Side-chain substitutions in a nanobody against proteasome assembly chaperone 3

The starting design was a 116-residue nanobody modelled against proteasome assembly chaperone 3 from a flowering plant. Its CDR2 loop lay on a helical face of the target, while CDR3 reached toward a neighbouring loop and strand. Every structure and binding effect described here was computed, not measured.

Target sequence: MESLDANFPVRHRKVSLETKGNKTEIVICSYEDHILVIATQIGAMGTILHARKEEGMSVEPTFSVSVIFGKRDEPMMIATARRLIDHISSYVPSKTLVLSLGLKDHSSETLKEIVAAVIENRLW

Starting nanobody: QLQLVESGGGLVQAGGSMRLSCAASGTISDYEVGWHRQAPGKQRELVAKILFEFIHYDDSVKGRFTISRDNTKNTVYLQMNSLKVEDTAVYYCAAWNIANTPLRYWGQGTQVTVSS

Modelled complex:
Amino acid sequence: MESLDANFPVRHRKVSLETKGNKTEIVICSYEDHILVIATQIGAMGTILHARKEEGMSVEPTFSVSVIFGKRDEPMMIATARRLIDHISSYVPSKTLVLSLGLKDHSSETLKEIVAAVIENRLW
Amino acid sequence: QLQLVESGGGLVQAGGSMRLSCAASGTISDYEVGWHRQAPGKQRELVAKILFEFIHYDDSVKGRFTISRDNTKNTVYLQMNSLKVEDTAVYYCAAWNIANTPLRYWGQGTQVTVSS
């Protein structure tokens, strides 16, 4: 776990894990208005998703997920962002999520382990 | 417009089991589906939800309740074991579209009463 000194504006944490023989590097950064999560097996950012809690007249919270960059028709990646913003917003409702998934293994097992690792190492 | 119909509620003794079903009028594979409950005099609370392989349970039901989904029947189940009087509530099924337009649908609820 690495924390920021008082003069650096970004708190961050690094985690490594291995799933199905693939090493995944995870970086979590806390910014004033959003959380950045990068999970990569390929050393590149891959698909980039944005998620937020919807503000509105509804009494029940809703969420919006969009693909900023990369393939748009991968439901499991959208679900991963949805799960993370749901969790993050229960602690810090005003922050959005930027999720970067640079994976060669898109299996549900890998995505579930990434979500678990992020939650266990939360900066919120 | 997606319609949800709950079934399986009723009266059960403490320690017993009950299975709730939520039948959807259309395909729900791309929906987050969940069970909420509302006890007399309390606010509606999440019990469990499922989105693809992501499952979440409220702490009060972990180890006792199991949520599952059969996409071929467009149905989500809540298996409730080791029931307690505190589980007495109206149980509602809800479905949330994961697309960029957040839509949600609610069933009308099914009563579960746990007697001691």
């Amino acid at each position: 776990m690495e924390s920021l000194d008082a003069n650096f504006p970004v708190r961050h944490r690094k985690v490594s894990l291995e799933t199905k023989g693939n090493k995944t590097e995870i970086v979590i950064c806390s910014y004033e208005d959003h959380i950045l999560v990068i999970a990569t097996q390929i050393g590149a950012m891959g698909t980039i998703l944005h998620a937020r809690k919807e503000e509105g007249m509804s009494v029940e919270p809703t969420f919006s997920v969009s693909v900023i960059f990369g393939k748009r028709d991968e439901p499991m990646m959208i679900a991963t962002a949805r799960r993370l913003i749901d969790h993050i917003s229960s602690y810090v409702p005003s922050k959005t999520l930027v999720l970067s998934l640079g994976l060669k293994d898109h299996s549900s097992e890998t995505l579930k382990e990434i979500v678990a690792a992020v939650i266990e190492n939360r900066l919120w | 417009q997606l319609q949800l119909v709950e079934s399986g509620g009723g009266l059960v003794q403490a320690g017993g089991s009950m299975r709730l079903s939520c039948a959807a009028s259309g395909t729900i594979s791309d929906y987050e589906v969940g069970w909420h409950r509302q006890a007399p005099g309390k606010q509606r609370e999440l019990v469990a939800k499922i989105l693809f392989e992501f499952i979440h349970y409220d702490d009060s039901v972990k180890g006792r309740f199991t949520i599952s989904r059969d996409n071929t029947k467009n149905t989500v189940y809540l298996q409730m074991n080791s029931l307690k009087v505190e589980d007495t509530a109206v149980y509602y099924c809800a479905a949330w579209n994961i697309a960029n337009t957040p839509l949600r649908y609610w069933g009308q609820g099914t009563q579960v009463t746990v007697s001691s």

Residues are numbered sequentially along each chain, not by an antibody scheme. The binder's L51, F52 and F54 gathered around target A79, while its E32 and K49 formed salt bridges with target R82 and D86, respectively.

The first mutant, K49N, replaced the lysine paired with target D86 by a shorter, neutral asparagine. Against the starting design, predicted binding was far weaker. No reliable bound arrangement emerged, but the loss of the charge pair is a plausible cause.

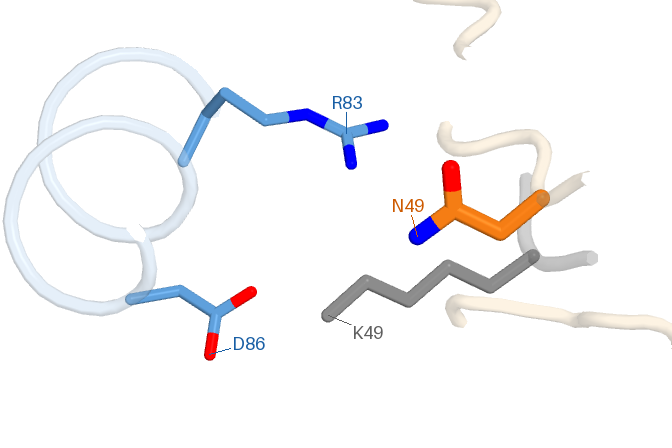
K49N beside target R83 and D86, with the old side chain gray, the new one orange and target residues blue. These views use one predicted model apiece and draw its polar contacts as dashes; the text goes by what most predictions agree on, which may be fewer bonds.

I98D put a carboxylate in CDR3 where isoleucine had rested on target I78. The predicted effect was weaker binding. The aspartate formed a salt bridge with target R82, and binder E53 gained a hydrogen bond to target S108. These polar gains apparently did not repay the lost hydrophobic contact.

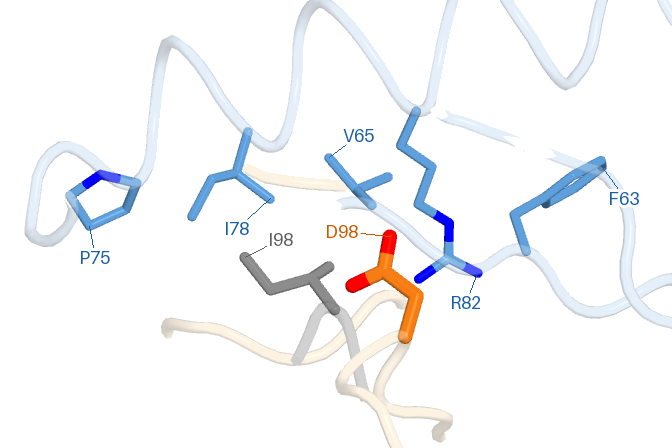
I98D among target F63, P75, I78 and R82.

L51Y and N100G came together. The leucine had lain against target A79 and R82, while the asparagine only grazed target S64, V65 and S66. With both substitutions, predicted binding was greatly diminished. The mutant could not be placed with confidence. Tyrosine may have been too bulky, although the pair did not separate the two effects.

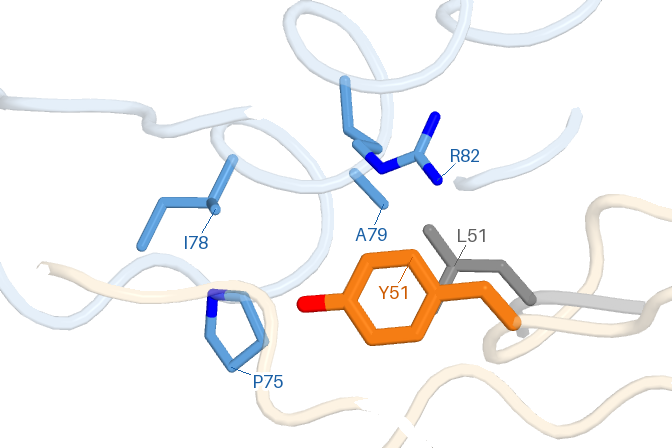
L51Y near target P75, I78, A79 and R82.

L51V shortened the same leucine, and the accompanying I98K put a positive charge where isoleucine had met target I78. Relative to the start, computed binding was much weaker. There was no dependable complex to inspect. Valine may have fallen short of the helix, or lysine may have been unwelcome near target R82.

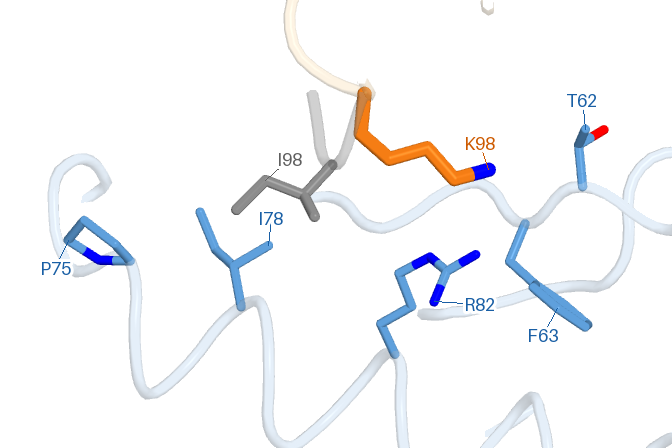
I98K with target F63, P75, I78 and R82.

L51F alone exchanged the leucine on target A79 and R82 for an aromatic ring. The expected effect was a large loss of binding. Again the binding mode was uncertain. Since phenylalanine is also hydrophobic, size or shape was the probable difficulty.

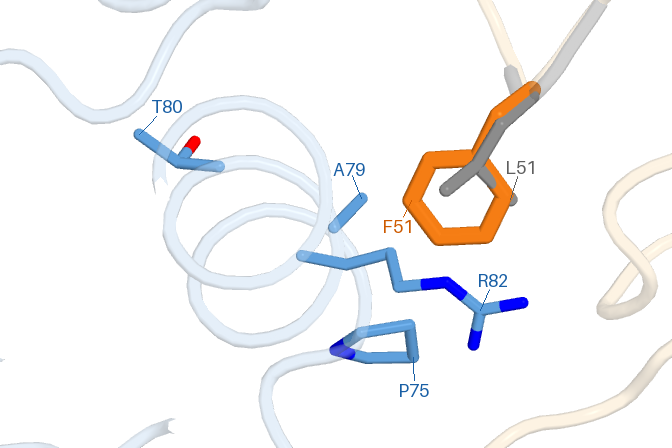
L51F, laid onto the earlier design's pose, with target P75, A79, T80 and R82.

F52V trimmed a ring that touched target P75, M76 and A79, and H56T changed a residue that brushed target R83. In their presence, modelled binding was enhanced. Valine kept all three contacts, and threonine remained peripheral. Binder E53 now met target M76 and hydrogen-bonded to S108 and, through its backbone, K112, while binder W96 left target R82. A smaller residue at 52 may have let CDR2 settle closer, but neither substitution can be credited alone. Both were carried forward.

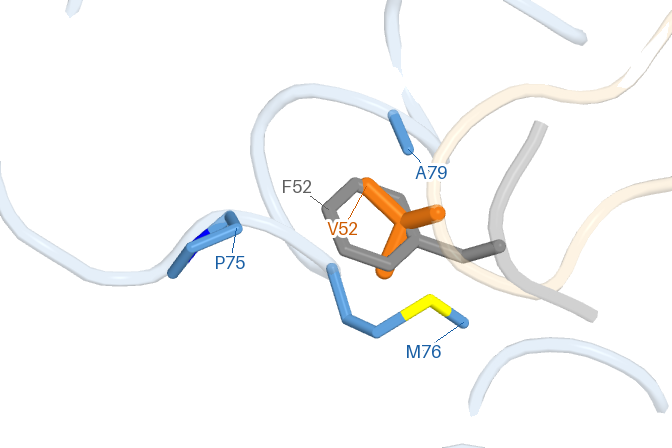
F52V against target P75, M76 and A79.

W96A removed a large CDR3 ring that by now leaned on target T62. Compared with the best design so far, predicted binding was stronger. Alanine made no lasting target contact, but its neighbours gained some: binder I98 reached target P75, and binder T101 formed hydrogen bonds to the backbone of target F63. Binder R104 lost its bond to target S58. The tryptophan had probably kept the loop from lying along the target strand, a reminder that a contacting residue can also obstruct. W96A was kept.

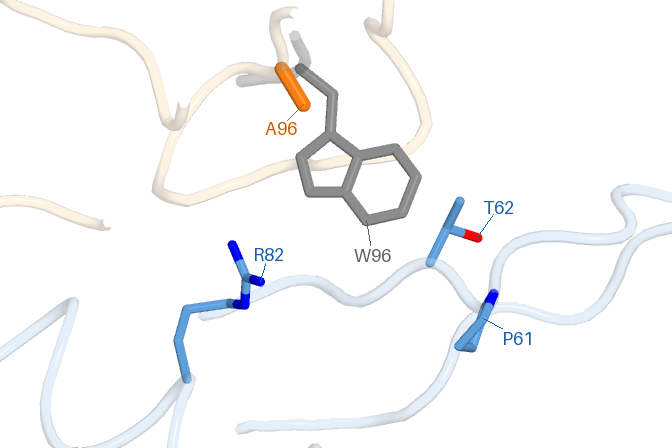
W96A beside target P61, T62 and R82.

I98W enlarged the isoleucine that now spanned target P75 and I78. Binding was predicted to become much weaker. Tryptophan retained only I78, and binder T101 lost its bonds to target F63 and its contact with R82. The ring seems to have pushed the loop out of position.

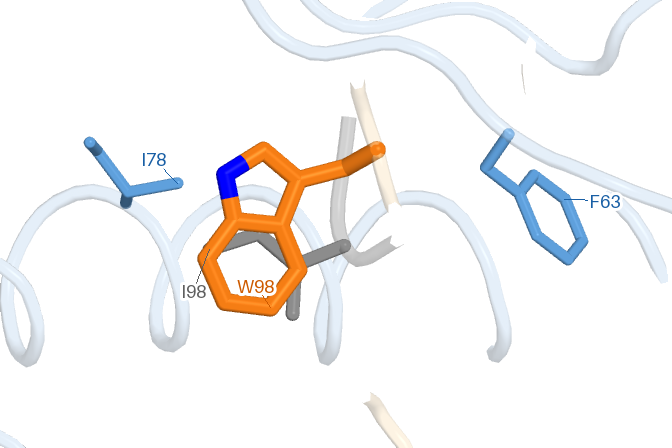
I98W with target F63 and I78, the old binder laid onto the new pose.

I98Y changed that same isoleucine, together with R104H at an arginine that only skimmed target E60. With this pair, computed binding was diminished. Tyrosine touched target I78 and made a backbone bond with V65, while histidine lay against target E60 and T62. However, binder A99 and T101 lost their bonds to target V65 and F63, respectively. Disturbed strand pairing may have outweighed the gains, whichever substitution caused it.

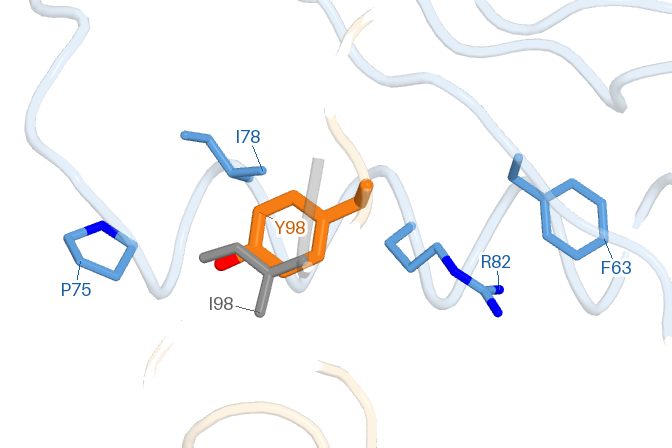
I98Y among target F63, P75, I78 and R82.

E32Y removed the glutamate paired with target R82, while T101N replaced a threonine that touched target T62 and R82 and bonded to F63. Against the best design so far, modelled binding was weaker. Both new residues made only glancing contacts, tyrosine with target E60 and R82 and asparagine with F63. Either the missing salt bridge or the missing hydrogen bonds could account for the decline.

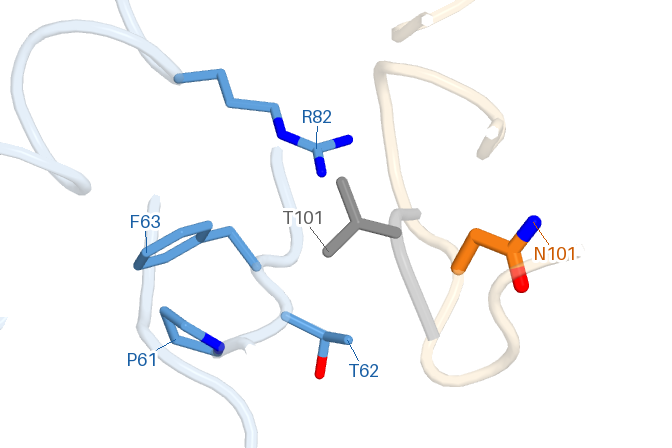
T101N near target P61, T62, F63 and R82.

F54L altered the CDR2 ring nestled among target M76, A79, T80, R83, K112 and V115. Binding was expected to become far weaker. Leucine no longer reached target T80 or V115, and in CDR3, T101 lost its bonds to target F63. Incomplete filling of this pocket may have shifted the binder as a whole.

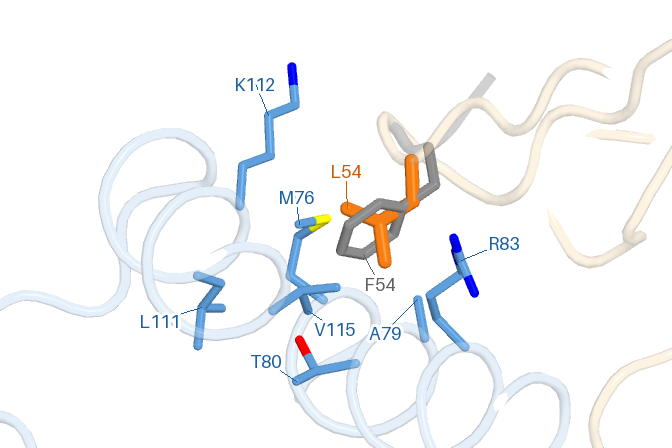
F54L amid target M76, A79, T80, R83, K112 and V115.

I98A cut the side chain on target P75 and I78 down to a methyl group. In its presence, predicted binding was reduced. Alanine lost both contacts and merely brushed target V65 and R82, while binder P102 came away from target T62. Taken with the tryptophan mutant, this suggested a site suited to a medium-sized hydrophobic group.

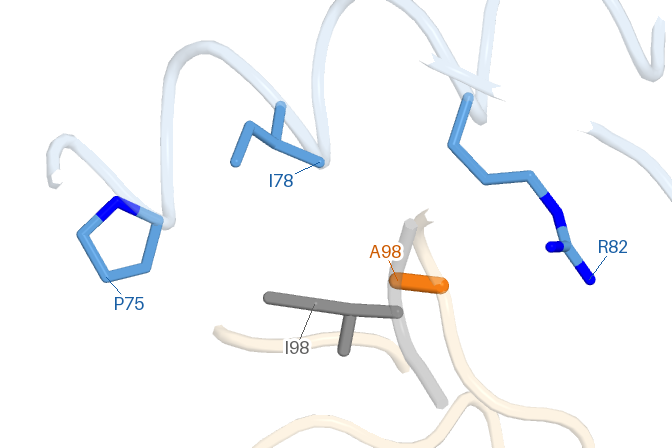
I98A beside target P75, I78 and R82.

N100G was then tried alone, at an asparagine in marginal contact with target F63 and S64. Computed binding was about equivalent to that of the best design so far. Glycine made a backbone bond with target V65, but binder A99 and T101 lost their backbone pairings with V65 and F63. Gains and losses apparently cancelled, and the substitution was not kept. This cast suspicion on L51Y in the earlier pair, although the background had since changed.

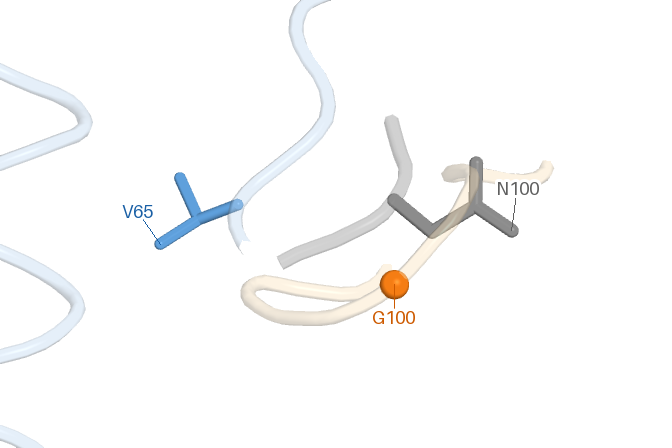
N100G with target V65, the old binder laid onto the new pose.

T101S removed a methyl group from the threonine that lay on target T62 and R82 and bonded to F63. The predicted effect was stronger binding. Serine preserved the backbone pairing with F63 and added a bond from its own backbone to T62. The backbone of binder N97 also bonded to target R82, and binder R104 to the backbone of target P61. The slimmer residue may have given the loop room to align these bonds. This mutant became the best design so far.

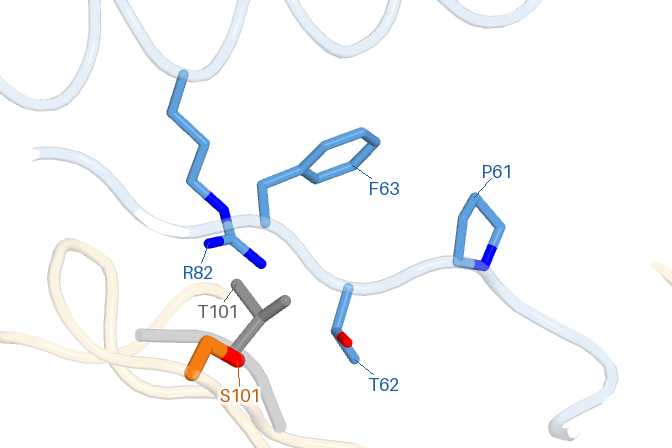
T101S near target P61, T62, F63 and R82.

F54M put a flexible chain in place of the ring touching target M76, A79, T80, R83, K112 and V115. With methionine there, modelled binding was diminished. It kept all of those contacts except M76, while binder L51 lost target R83 and binder N97 lost its bond to R82. Methionine's reach may explain why it cost less than leucine had, though it lacks the ring's broad, rigid face.

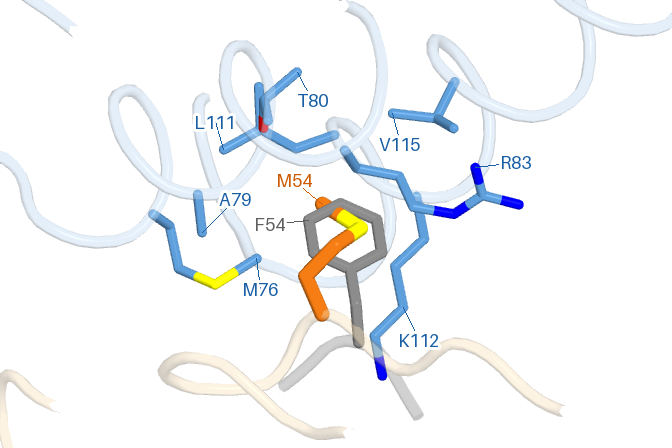
F54M amid target M76, A79, T80, R83, K112 and V115.

I98Y and A99Y placed two tyrosines side by side. The isoleucine had touched target P75 and I78 and bonded through its backbone to R82, and the alanine had paired with the backbone of target V65. Against the best design so far, predicted binding was far weaker. Both rings lay on target I78, those hydrogen bonds disappeared, and binder S101 lost its bond to target T62. Crowding of the loop is a reasonable inference.

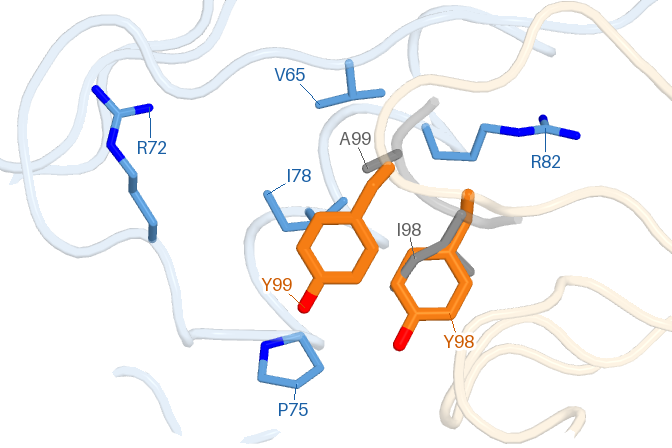
I98Y and A99Y with target V65, R72, P75, I78 and R82.

F54Q introduced a polar amide where phenylalanine filled the pocket around target A79, T80 and V115. The expected effect was much weaker binding. No trustworthy placement was found. Glutamine resembles methionine in length, so the cost of burying a polar group probably added to the loss of the ring.

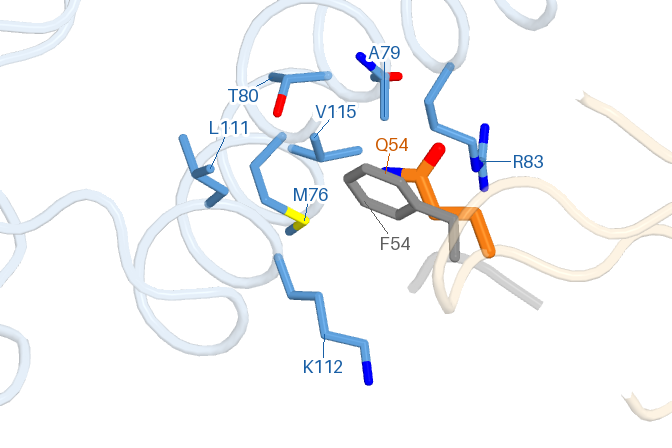
F54Q amid target M76, A79, T80, R83, K112 and V115.

The best design overall carried F52V, H56T, W96A and T101S. It was predicted to bind far better than the start, with a confidently modelled interface in which framework residues H36 and R44 also met target E60 and V59, respectively.

Final nanobody: QLQLVESGGGLVQAGGSMRLSCAASGTISDYEVGWHRQAPGKQRELVAKILVEFITYDDSVKGRFTISRDNTKNTVYLQMNSLKVEDTAVYYCAAANIANSPLRYWGQGTQVTVSS

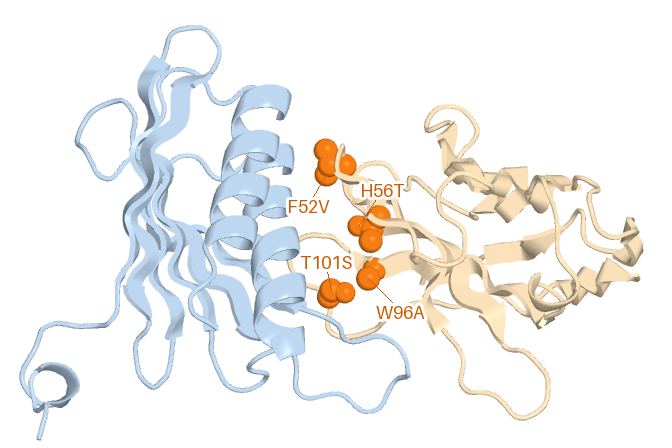
The whole final complex, with the target pale blue, the binder pale orange and side chains that differ from the start as orange spheres.

On the helical face of this target, the predictions favored closely fitted hydrophobic side chains. Binder position 54 did best with phenylalanine, ahead of methionine, leucine and glutamine. Position 51 favored leucine over an aromatic ring, and position 98 favored isoleucine over smaller, larger or charged residues. Valine sufficed at 52, though it was tested only alongside T56. Around this core, the predictions supported keeping binder K49 opposite target D86 and, less certainly, binder E32 opposite target R82.

Along the target's loop and strand from T62 to V65, they favored small CDR3 residues, alanine at 96 and serine at 101, which appeared to leave room for backbone hydrogen bonds. The changes to avoid were added bulk that disrupted those bonds, polar groups in the hydrophobic sites, and removal of the lysine that paired with target D86.